# Side-chain changes in a minibinder against Sophophora GL18085

The target was GL18085 from Sophophora, possibly a single domain of the protein.

Target sequence: MIDSVCSDFNRSYLSNVSLVVRNSRVYFDTFLLRRLDPGVTMDLEFRIGVPKTREYKRIFQYSLDMCSILALKKSSMFKRWFSTFFEAGNFPRYCPVHPNHYFLKDYNYNTLFIPTFLYAGQYKVTFNMTQYRDKRKTRDFVVACAFYAEIK

Starting binder sequence: LLLKLLKLWQLMKKNASKEDILEVGEKIGKFMDENEDVEDQVKKMMKDYISYVKNSDYRAARITLFAIIVIIEAKEEGGEELLMYYLNN

This is the structural model for those sequences.
């Protein structure tokens, strides 16, 4: 099994990043050095493992507004599935996200999706996080991660 | 929109026939034409679904359709109860 990892990050934004996924549990640790404001985008790409190979085939991609996602948990399936996310760490529920130590410990990602609708298999999700800076009209790279999960 | 997609999901539920999958593809095409307010990214995922069905990639098709449903559910008030009903039946 290939290990989940944050392969690159902007040291102006984060001092360190650690991502570990084991037994359907997520452990994440980082120190945010610079405030994240509205305009943070997460570009997600979902891939599924090709049987008997080490290759992953793209299924779809979708770009999220992080601050909008933090607010989406009202009266929705995300509220049910994300209830343990906020209990598993100290992530804020609103933007802006202030400089601080942020973590997830023992977050069970099986609560994110209902397993009966997914095929058993190996999955890879990559995400790239960027911050739009309105004053400079530029988009800063923040972090890039790969998340590997097995659905049985 | 959510209800229409959930009815299509019910057809795609485990062991869907080839005929069911093709029917869902046709209806997804109609939804793209009829719903101008659907986000461009979701429309692209709907096109991905149709392409997967045409290429007999039913595993990718089912995953893509469910992802579309979850995204739409997140934007509709009261969608959770409706989604849970269809997932359990």
């Amino acid at each position: 099994m290939i290990d989940s990892v944050c392969s690159d990050f902007n040291r102006s934004y984060l001092s360190n990043v650690s991502l570990v996924v084991r037994n359907s549990r997520v452990y994440f640790d980082t120190f945010l050095l610079r405030r994240l404001d509205p305009g943070v985008t997460m570009d997600l790409e979902f891939r599924i493992g090709v049987p008997k190979t080490r290759e992953y085939k793209r299924i779809f991609q979708y770009s999220l507004d992080m601050c909008s996602i933090l607010a989406l948990k009202k009266s929705s399936m995300f509220k049910r599935w994300f209830s343990t996310f906020f209990e598993a760490g100290n992530f804020p529920r609103y933007c802006p996200v202030h400089p601080n130590h942020y973590f997830l410990k023992d977050y069970n990602y099986n609560t994110l999706f209902i397993p009966t609708f997914l095929y058993a298999g190996q999955y890879k999700v990559t995400f790239n996080m960027t911050q739009y800076r309105d004053k400079r009209k530029t988009r800063d790279f923040v972090v890039a991660c790969a998340f590997y999960a097995e659905i049985k | 929109l959510l209800l229409k997609l959930l009815k299509l999901w019910q057809l795609m539920k485990k062991n869907a026939s080839k005929e069911d999958i093709l029917e869902v593809g046709e209806k997804i095409g109609k939804f793209m034409d009829e719903n101008e307010d659907v986000e461009d990214q979701v429309k692209k995922m709907m096109k991905d679904y149709i392409s997967y069905v045409k290429n007999s990639d039913y595993r990718a098709a089912r995953i893509t359709l469910f992802a579309i449903i979850v995204i739409i559910e997140a934007k509709e008030e009261g969608g959770e109860e409706l989604l849970m009903y269809y997932l359990n039946n």

All structures and effects described here came from computational prediction, and none was measured.

## Binder helices 3 and 4 and adjoining loops

The first mutant was Q41N/I63V. Binder Gln41 had contacted target Tyr62 and Ser63, hydrogen-bonding to the Ser63 backbone, while Ile63 lay against target Ile59. Predicted affinity was essentially unchanged, so the parent sequence stayed. Asn41 retained only Tyr62, whereas Val63 kept Ile59 and added target Tyr123, perhaps offsetting the loss.

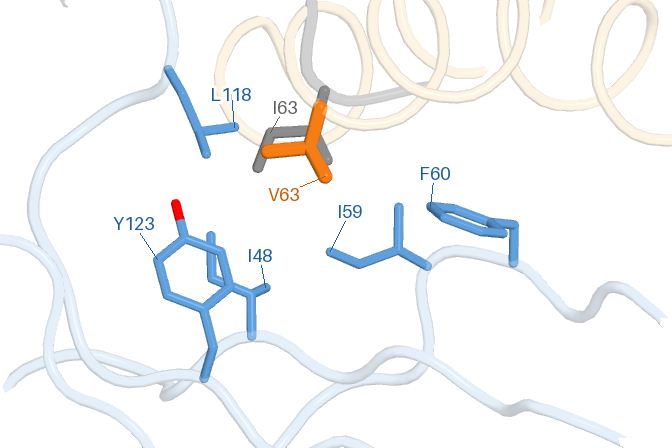
I63V near target Ile59, Phe60 and Tyr123, with the old side chain gray, the new one orange and target residues blue. Dashes in these pictures mark polar contacts in a single prediction; the description keeps to bonds found in a majority of the models.

D57L/E73L removed the Asp57 salt bridge to target Lys57 and replaced Glu73, which touched target Ser76 and hydrogen-bonded to the Met77 backbone. Computed binding went down sharply, and the mutant was dropped. The binder could not be placed reliably. Leucine can make neither polar interaction, but either change could have been responsible.

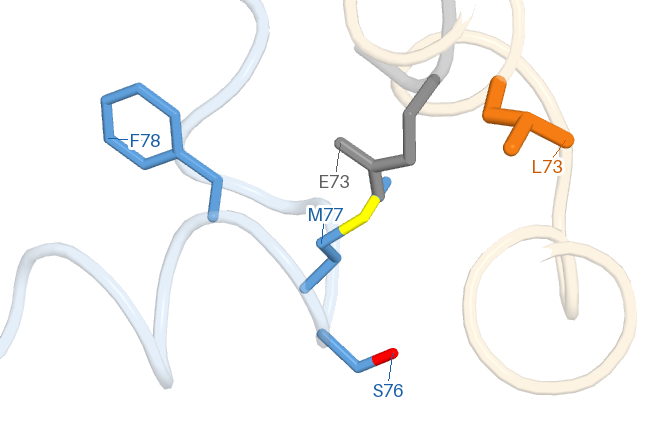
E73L beside target Ser76, Met77 and Phe78.

A60F enlarged a helix 4 residue that only grazed target Ile59. Predicted affinity held level, and Ala60 remained. The ring reached target Ile48, Lys57 and Ile59, but neighbouring Tyr52 and Arg59 lost packing, possibly cancelling the gain.

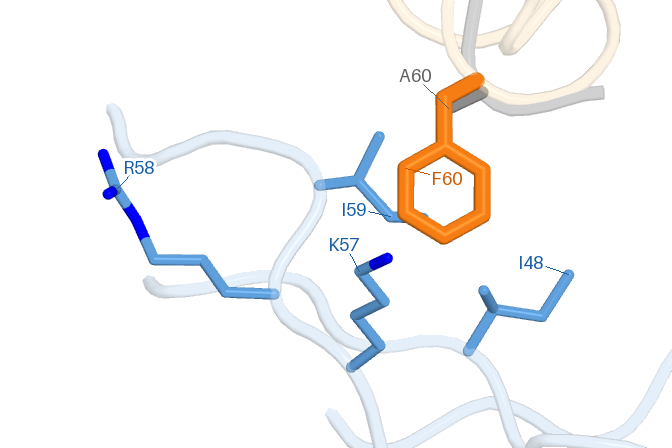
A60F with target Ile48, Lys57, Arg58 and Ile59.

E39Y/G78S altered two loop residues: Glu39, hydrogen-bonded to target Tyr62, and Gly78, which had no consistent target contact. This was a much poorer predicted binder and was discarded. No dependable binding arrangement emerged; loss of the carboxylate or of glycine's flexibility might have contributed.

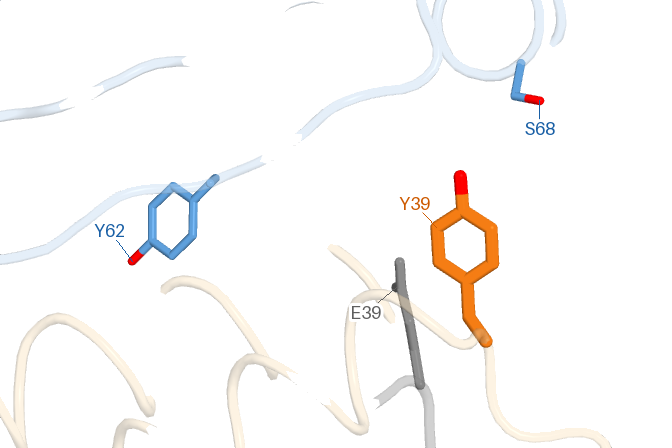
E39Y near target Tyr62 and Ser68.

## The target's aromatic surfaces

F66Y added a hydroxyl to a helix 4 ring resting on target Trp81 and Phe117. Predicted affinity increased, and the mutant became the parent sequence. Tyr66 kept Trp81 and met target Pro115 and Leu118, while binder Arg62 took up contact with Phe117. The ring apparently sat more favorably in this hydrophobic patch.

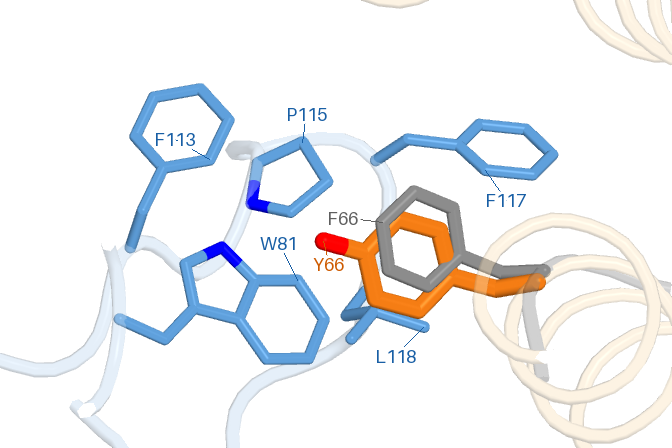
F66Y among target Trp81, Pro115, Phe117 and Leu118.

Q41R replaced the helix 3 glutamine beside target Tyr62 and Ser63. Computed binding fell steeply, so Gln41 was retained. Arginine touched both residues but hydrogen-bonded to the Ser63 side chain instead of its backbone, and binder Met45 lost Tyr62. Because asparagine had been tolerated without the backbone bond, added length or positive charge was the likelier cause.

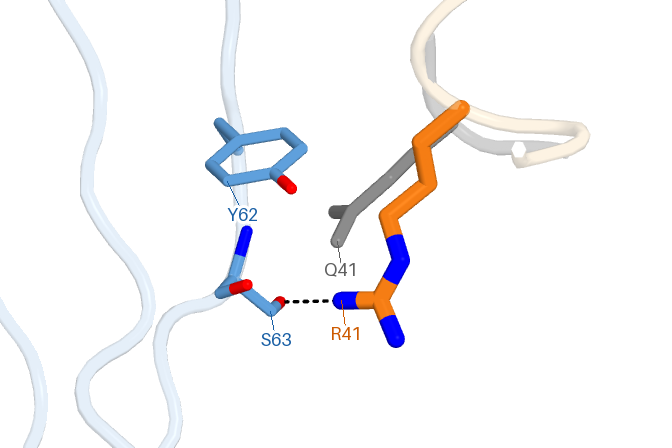
Q41R against target Tyr62 and Ser63.

A74V enlarged a helix 4 alanine touching target Phe78. The mutant was a comparable predicted binder and was not adopted. Valine contacted target Leu72 instead, seemingly trading one hydrophobic partner for another.

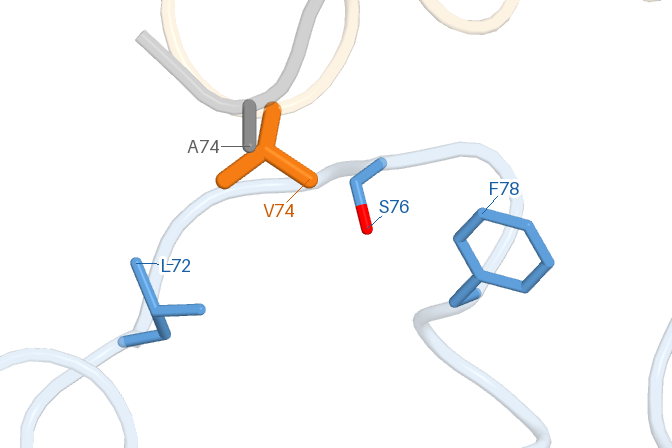
A74V near target Leu72, Ser76 and Phe78.

K13E/V70L changed Lys13 in helix 1, which brushed target Phe117, and Val70 in helix 4, which rested on target Trp81. Computed binding scarcely moved, leaving the parent sequence in place. Glu13 made no lasting contact and Leu70 only skimmed target Phe78. New Phe117 contacts from binder Tyr66 and Leu87 may have compensated.

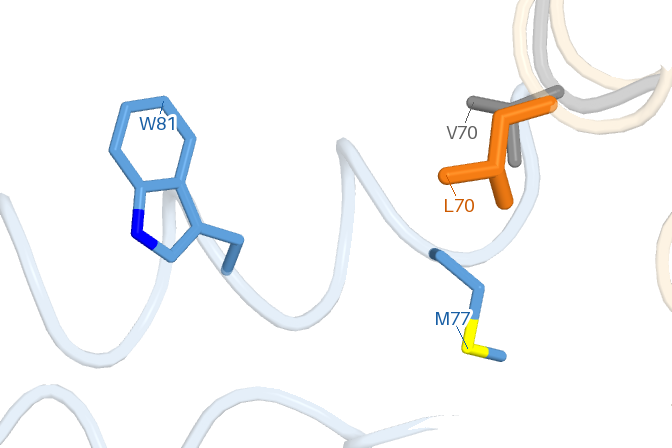
V70L beside target Met77 and Trp81.

## The Ile59 strand and surrounding contacts

A60R/T64V altered neighbouring turns of helix 4, where Ala60 touched target Ile59 and Thr64 lightly met Ile59 and Phe60. The mutant was a better predicted binder, and both changes entered the parent sequence. Arg60 lay along target Ile48, Lys57 and Ile59 and hydrogen-bonded to the Arg58 backbone, while Val64 packed against Phe60. Together these probably outweighed the nearby positive charge of Lys57 and the loss of its salt bridge with binder Asp57.

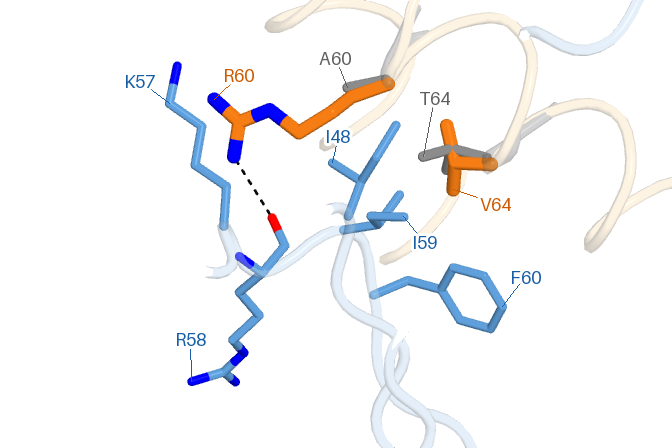
A60R/T64V with target Ile48, Lys57, Arg58, Ile59 and Phe60.

R59H/E80D replaced Arg59, which contacted target Ile48 and Tyr119, and Glu80, which touched target Ser75 and paired with Arg80. Predicted affinity stayed about the same, and neither change was kept. His59 preserved both contacts, and Asp80 held the salt bridge while shifting to Ser76, plausibly explaining the tolerance.

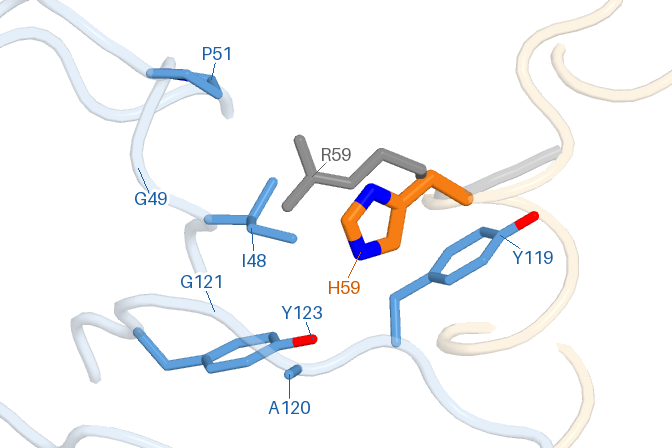
R59H near target Ile48, Tyr119 and Tyr123.

R60W substituted the arginine spanning target Ile48, Lys57 and Ile59 and bonded to the Arg58 backbone. Computed binding went down, so Arg60 stayed. Tryptophan retained Lys57 and Ile59 but lost Ile48 and the hydrogen bond. Considered alongside A60F, this suggested that aromatic bulk could not replace a flexible hydrogen-bond donor here.

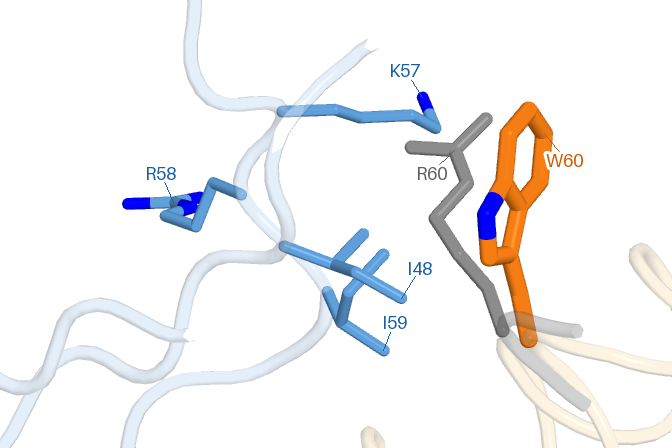
R60W with target Ile48, Lys57, Arg58 and Ile59.

E39K/V70T reversed the charge of the glutamate bonded to target Tyr62 and added polarity at Val70, by then against target Met77 and Phe78. Predicted affinity decreased greatly, and the parent sequence was retained. Lys39 lost steady contact with the target, and Thr70 touched Trp81 instead. Both the missing hydrogen bond and a hydroxyl in hydrophobic surroundings could have been costly.

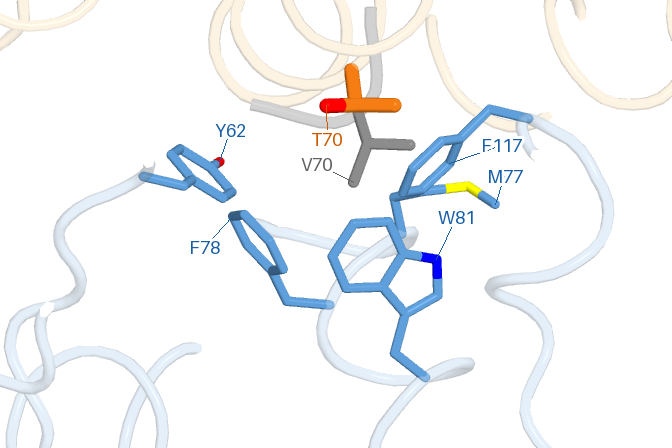
V70T near target Met77, Phe78 and Trp81.

W9F shrank the helix 1 ring lying on target Pro115 and Phe117. Computed binding was similar, and Trp9 remained. Phenylalanine kept both partners, suggesting that the smaller ring sufficed.

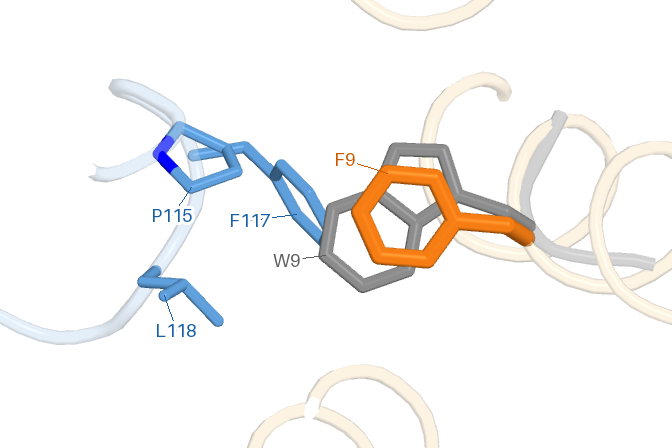
W9F against target Pro115, Phe117 and Leu118.

## The target segment from Lys74 to Arg80

E80Y replaced the helix 5 glutamate that touched target Ser75 and formed a salt bridge with Arg80. Predicted affinity increased, making this the new parent sequence. Tyr80 covered target Ser75, Ser76 and Met77 and hydrogen-bonded to Arg80, while the backbone of binder residues 74–76 bonded to target Lys74. This broader fit likely outweighed the loss of the salt bridge and of binder contacts with target Phe113.

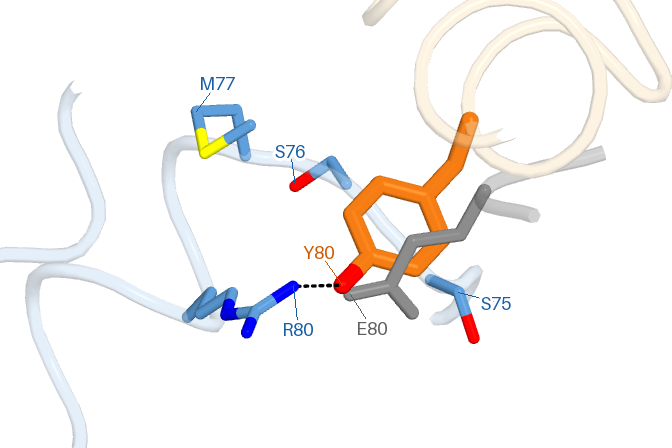
E80Y with target Ser75, Ser76, Met77 and Arg80.

I71V/A74Q changed Ile71, against target Tyr62, and Ala74, which touched target Phe78 and bonded through its backbone to Lys74. The mutant was an equivalent predicted binder and was not carried forward. Both new residues preserved these interactions, probably explaining the tolerance, although binder Lys75 lost its bond to Lys74.

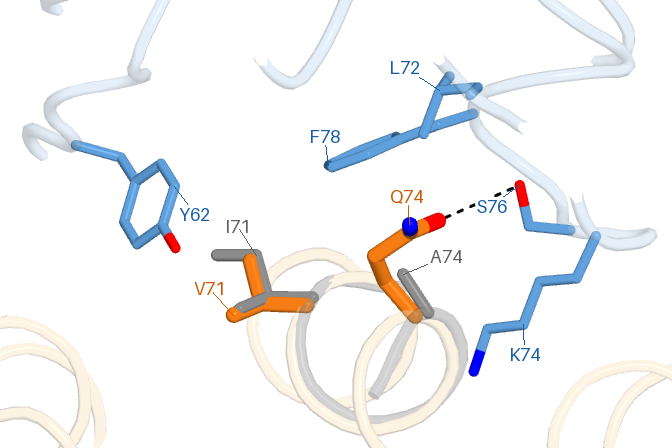
I71V/A74Q near target Tyr62, Lys74 and Phe78.

A74G/Y80H removed the methyl group against target Phe78 and replaced the tyrosine covering target residues 75–77. Computed binding went down, and both changes were rejected. Gly74 merely grazed target Ser76, His80 touched only Arg80, and the backbone bonds to target Lys74 disappeared. A loosened helix end, reduced ring coverage or both may have been responsible.

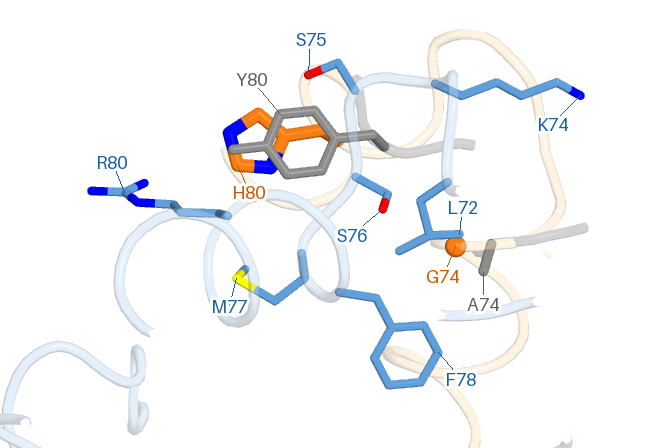
A74G/Y80H along target Lys74, Ser76, Phe78 and Arg80.

K75R changed the final residue of helix 4, whose backbone bonded to target Lys74. The mutant was a poorer predicted binder, so Lys75 stayed. Arginine made only glancing contact with target Tyr62 and lost the bond, perhaps because its larger tip shifted the helix end.

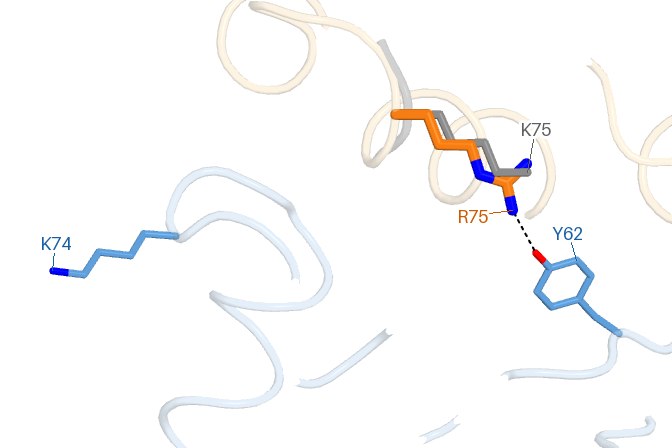
K75R near target Tyr62 and Lys74.

## The complete interface

The best design combined A60R/T64V/F66Y/E80Y. It was a much better predicted binder than the starting sequence, with a confidently modelled interface.

Final binder sequence: LLLKLLKLWQLMKKNASKEDILEVGEKIGKFMDENEDVEDQVKKMMKDYISYVKNSDYRRARIVLYAIIVIIEAKEEGGYELLMYYLNN

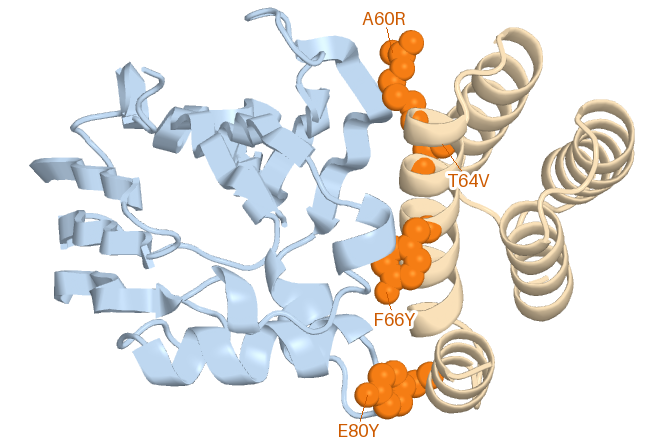
The final complex, with the target pale blue, the binder pale orange and side chains differing from the start shown as orange spheres.

The predictions favored a binder whose helix 4 presented hydrophobic side chains at positions 63, 64, 67, 70 and 71 to target Ile59, Phe60, Tyr62, Met77, Phe78 and Trp81. Binder Asp48 and Tyr52 supplied polar contacts to target Arg58. Arginine at binder position 60, introduced together with Val64, added a backbone hydrogen bond there. Tyrosine was preferred at position 66, near target Pro115, and at position 80, where it combined packing with a hydrogen bond to target Arg80. Positions 9, 59 and 74 accommodated some variation.

The predictions argued against arginine at binder positions 41 and 75 and tryptophan at 60. They also favored keeping Glu39, Glu73 and a nonpolar residue at 70, and avoiding Gly74 with His80, although that evidence came only from paired changes.